Q: What surface of the target does this antibody Fv cover?

A: A mostly helical patch of ribulose-phosphate 3-epimerase from Erysipelotrichaceae, where lysines and glutamates surround a few hydrophobic side chains. All structures and binding effects described here are computed, not measured.

Q: The target sequence is MKISPSIASSNLLKIGEEIERIGNSYDTLHVDIEDGNFVPNITFGFDMLDHLNEYSPKPFSIHLMVCRPEDYILKLSQYNCEYIFIHTGSTKYIRKVLQMIKKNGIKAGIALNPADTIDHLLYLVEDVDAILVMTSEPDMRNNAFEMKLLSKIESIVKKTNVEVWCDGGIGQQEMIKLEKLGVYCCVVGRSLFKQEDPTIFIEKMNIL

The starting design is VH: EVQLQQSGAELVKPGASVKLSCTASGFTSTLSDMHWVKQRPEQGLEWIGRIYLGSGKTKYDPKFQGKATITADTSSNSAYLQLSSLTSEDTAVYYCSRYDLFEDNYYWGQGTLVTVSA VL: DIQMTQSPSSLSASLGGKVTITCKASQDIYNLLAWYQHKPGKGPRLLIHYASKLAPGIPSRFSGSGSGRDYSFSISNLEPEDIATYYCLQELAYYTFGGGTKLEIK

How are residues named?

A: Numbering is sequential along each chain, not by an antibody scheme. Binder residues are marked heavy or light; unmarked ones are the target's.

Q: What does heavy Y99V + L101I do?

A: It is predicted to be beneficial and becomes the working design. In CDR-H3, valine gives up tyrosine's hydrogen bond to K177. Isoleucine loses a backbone bond there too, and trades L150 for K180 while still touching K177 and L181. Its branched shape may suit the lysines' hydrocarbon stems, though neither swap is isolated.

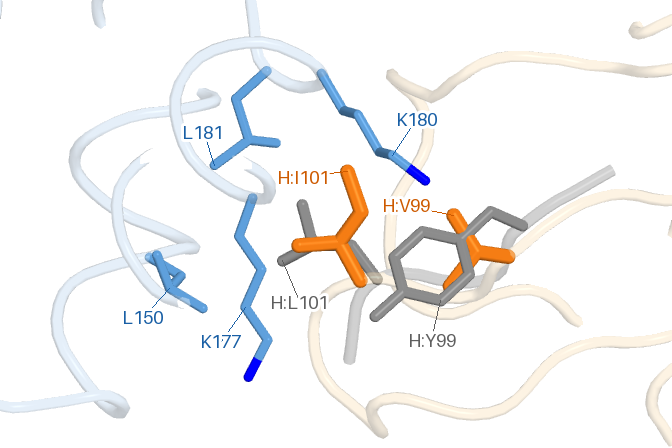
Heavy Y99V + L101I near K177, K180 and L181, with old side chains gray, new ones orange and target residues blue. In every panel, a dashed line is a polar contact in that particular model; a bond that most other predictions lack is treated as absent in the text.

Q: And heavy Y52I + light L92G?

A: The prediction is beneficial, so both carry forward. Isoleucine in CDR-H2 rests against E179 as tyrosine did, while glycine removes a marginal CDR-L3 contact. Light Y95 gains a hydrogen bond to K180, but heavy D104 loses its salt bridge to K177. These contacts do not clearly explain the gain.

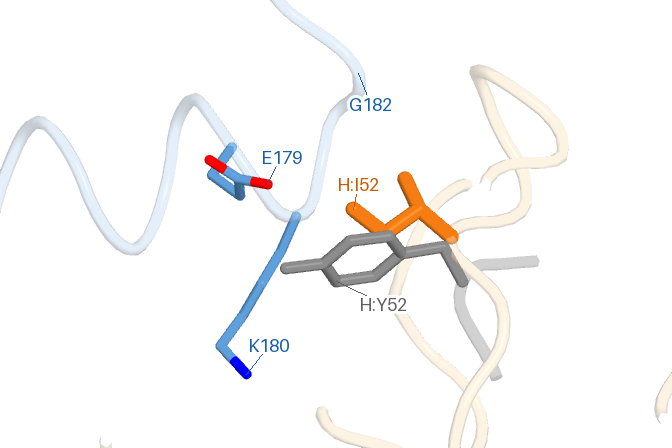
Heavy Y52I beside E179, K180 and G182.

Q: What about heavy I101D + light Y30D?

A: This candidate is predicted to be strongly deleterious. The heavy aspartate forms salt bridges with K177 and K180 but abandons L181, the light one moves from K204 to Q172, and the pose shifts. Charge pairing may be a poor substitute for hydrophobic packing here.

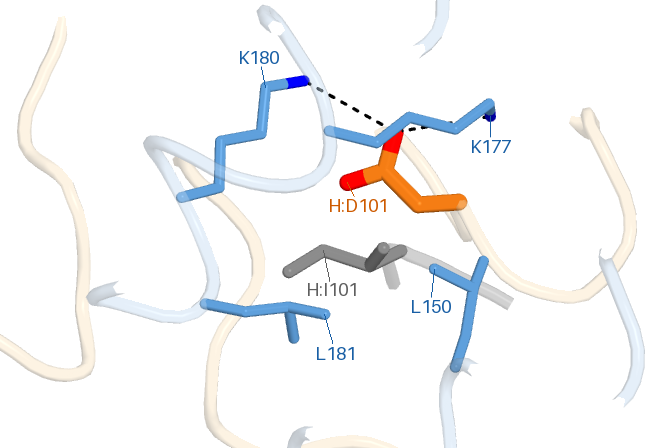
Heavy I101D among L150, K177, K180 and L181.

Q: Heavy S29N + D33L + light Y50F?

A: A strongly deleterious effect is predicted. Light F50 spreads from Q173 onto Q172 and I176, and heavy N29 makes no lasting contact. In CDR-H1, leucine still touches K180 but cannot replace aspartate's salt bridge, a plausible cost.

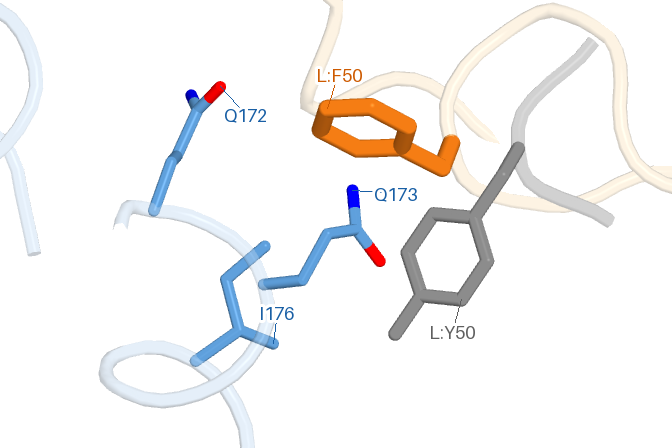
Light Y50F beside Q172, Q173 and I176.

Q: How does heavy L31A + F102R + light L32Q fare?

A: It is predicted to be highly deleterious, with no reliable pose. Heavy L31 covered E154, V157 and K158, heavy F102 covered L150, S151 and E154, and light L32 only grazed the target. Removing so much hydrophobic surface could explain the result.

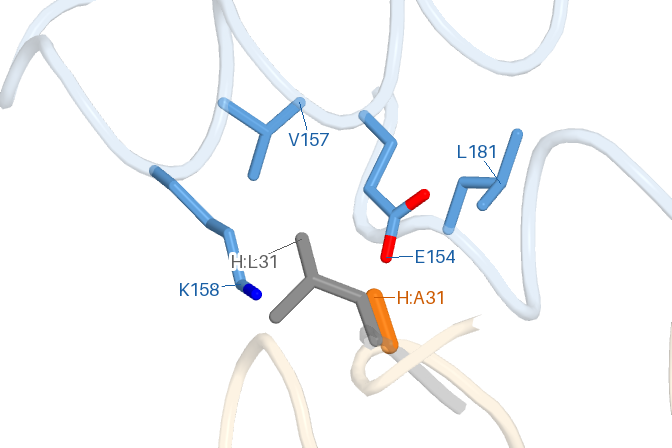
Heavy L31A near E154, V157, K158 and L181.

Q: Heavy H35Q + light Y50M?

A: The pair is predicted to be deleterious. Methionine in CDR-L2 exchanges Q173 for I176, and glutamine drops histidine's faint contact with K180. Heavy D33 also loses its salt bridge to K180, so the harm may be indirect.

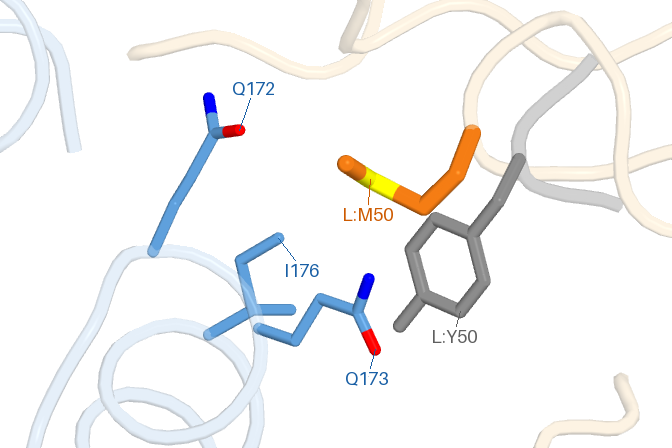
Light Y50M beside Q172, Q173 and I176.

Q: What follows from heavy S32Y + D33Q + I52T?

A: The predicted effect is strongly deleterious. Glutamine and threonine both hydrogen-bond to the K180 backbone, while tyrosine finds no stable partner. The pose moves, and the new bonds apparently cannot repay the lost K180 salt bridge and heavy T30's lost bonds to E154 and K158.

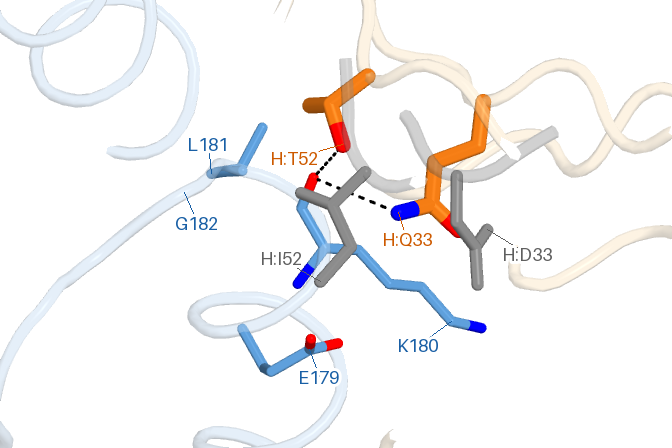
Heavy D33Q + I52T near E179, K180 and L181.

Q: Heavy L31Y + light Y30T?

A: This is predicted to be deleterious. Tyrosine keeps leucine's contacts and adds L181, and threonine in CDR-L1 adds hydrogen bonds to Q172. Light Y95 loses its bond to K180, but the contacts leave the decline largely unexplained.

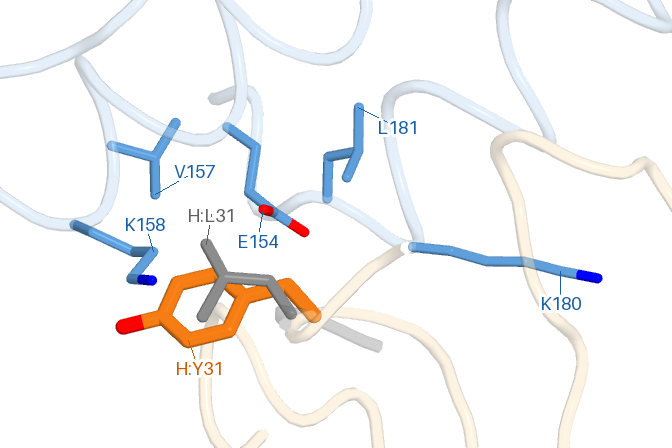
Heavy L31Y near E154, V157, K158 and L181.

Q: Heavy L31R + G54Y + light Y30N?

A: Together they are predicted to be beneficial, giving a new working design. Arginine leaves K158, keeps E154 and V157, and reaches far enough to hydrogen-bond to the L181 backbone. Tyrosine covers K180, L181 and G182, where glycine offered almost nothing. Asparagine trades K204 for a bond to Q172, and heavy D104 regains its salt bridge to K177. Fuller coverage of the helix end around L181 may help, though the credit cannot be divided.

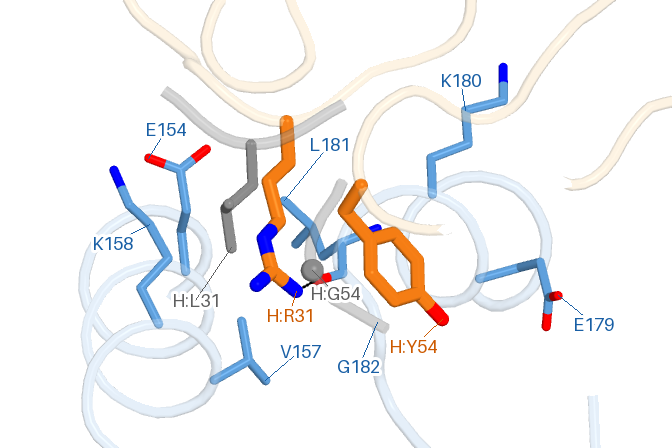
Heavy L31R + G54Y near E154, V157, K180, L181 and G182.

Q: What about heavy S29K + R31K + D104Y?

A: The prediction is strongly deleterious, and no dependable pose emerges. Heavy S29 only brushed E154, so the other swaps are likelier causes: lysine lacks arginine's broad hydrogen-bonding head, and tyrosine cannot form a salt bridge with K177.

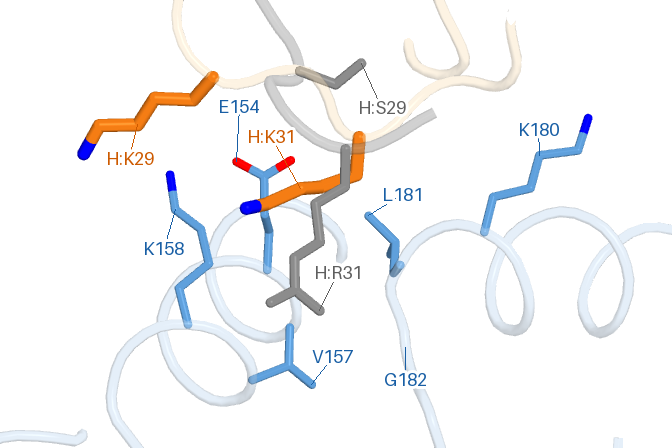
Heavy S29K + R31K laid onto the earlier pose, near E154, V157 and L181.

Q: Heavy R31K + D104Q + light Y50L?

A: These are predicted to be highly deleterious, leaving the pose uncertain. Besides replacing the arginine, they remove two polar partners of K177: the heavy D104 carboxylate and the light Y50 hydroxyl. Any of these losses could matter.

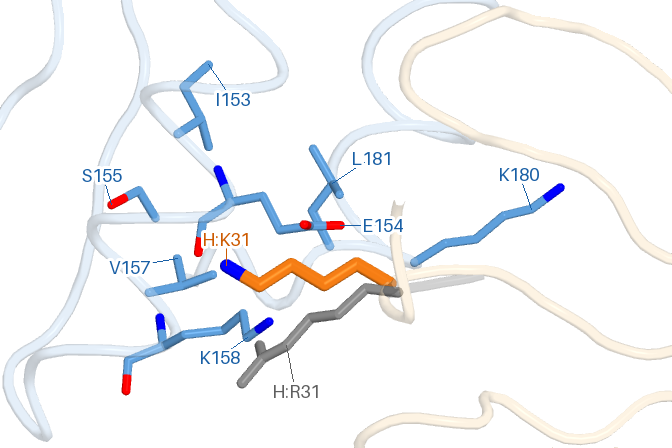
Heavy R31K laid onto the earlier pose, near E154, V157 and L181.

Q: Heavy T30R + light A93Y?

A: A deleterious result is predicted. Arginine merely leans on E154, whereas threonine hydrogen-bonded to both E154 and K158. Tyrosine keeps alanine's contact with I207 but loses L208. Small side chains seem to fit these sites better.

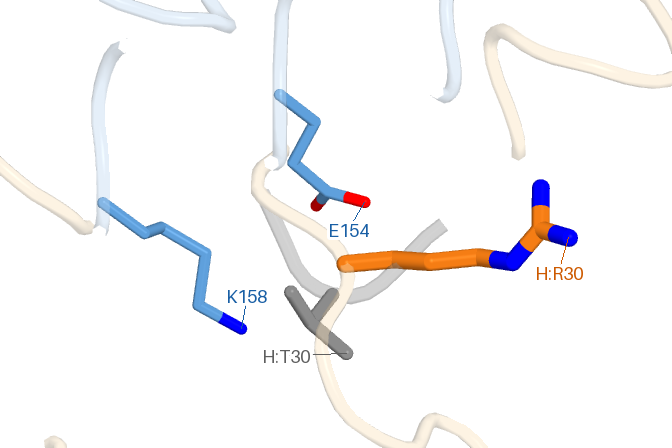
Heavy T30R beside E154 and K158.

Q: Heavy Y54G + K57E + D104S?

A: The candidate is predicted to be strongly deleterious and has no trustworthy pose. It strips the ring from K180, L181 and G182, puts a negative charge near E179, and removes the carboxylate facing K177. Each could contribute.

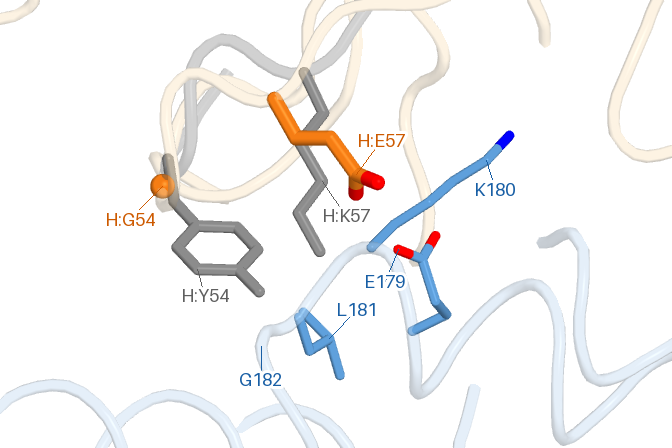
Heavy Y54G + K57E near E179, K180, L181 and G182.

Q: Heavy S29P + light L32W?

A: Their predicted effect is highly deleterious, with no convincing placement. Tryptophan may be too bulky where leucine fitted against Q172, Q173 and I176, or proline may distort CDR-H1.

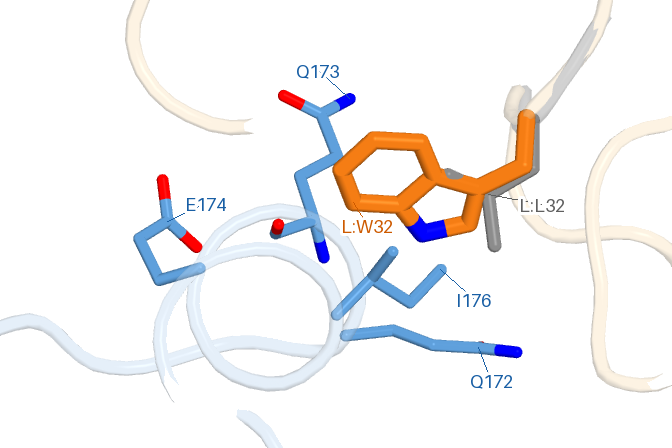
Light L32W laid onto the earlier pose, near Q172, Q173 and I176.

Q: Heavy R31V + D33Q?

A: This pair is predicted to be strongly deleterious, and its pose is unresolved. Valine probably cannot span from E154 to L181 as arginine did, and glutamine lacks the charge that paired with K180.

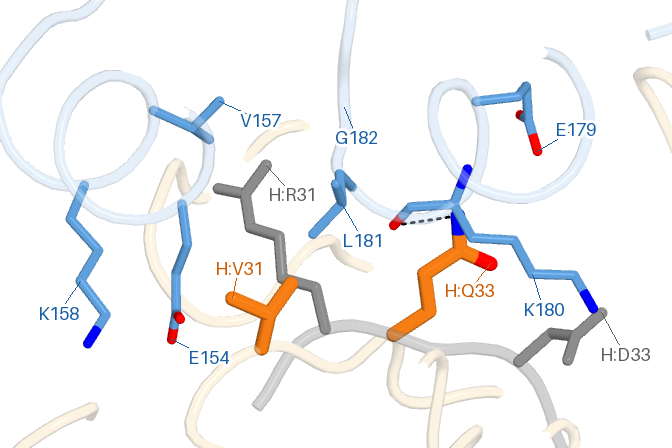
Heavy R31V + D33Q near E154, K180 and L181.

Q: Which design comes out best?

A: The one carrying heavy L31R + Y52I + G54Y + Y99V + L101I and light Y30N + L92G. It is predicted to bind far better than the start, with a confidently modelled interface.

Its sequence is VH: EVQLQQSGAELVKPGASVKLSCTASGFTSTRSDMHWVKQRPEQGLEWIGRIILYSGKTKYDPKFQGKATITADTSSNSAYLQLSSLTSEDTAVYYCSRVDIFEDNYYWGQGTLVTVSA VL: DIQMTQSPSSLSASLGGKVTITCKASQDINNLLAWYQHKPGKGPRLLIHYASKLAPGIPSRFSGSGSGRDYSFSISNLEPEDIATYYCLQEGAYYTFGGGTKLEIK

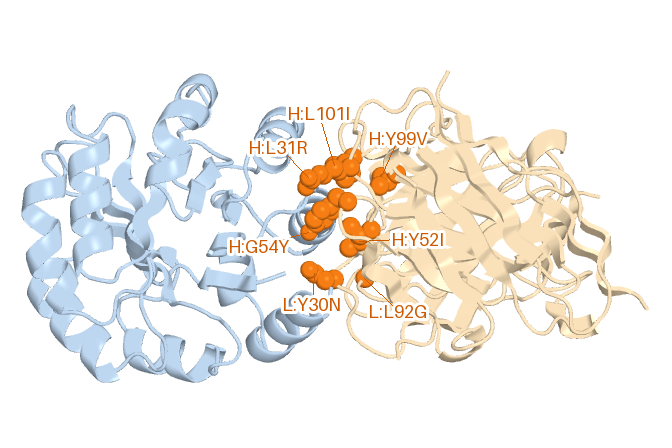
The final complex, with the target pale blue, the binder pale orange and changed side chains as orange spheres.

Q: What does this target want from a binder?

A: The predictions favor acidic partners for K180 and K177, at heavy D33 and D104, alongside hydrophobic packing: heavy I101 against those lysines and L181, heavy F102 over L150, and heavy Y54 across K180 to G182. They favor small, polar heavy T30 at E154 and K158, with long heavy R31 reaching the L181 backbone. On the light chain, N30 and Y50 supply hydrogen bonds to Q172 and K177, while L32 and A93 fit against I176 and I207.

They disfavor neutralizing either aspartate, putting charge at heavy 101, shortening heavy R31, or adding bulk at heavy 30, light 32 or light 93. All these swaps came in combinations, so the preferences at individual positions remain inferences.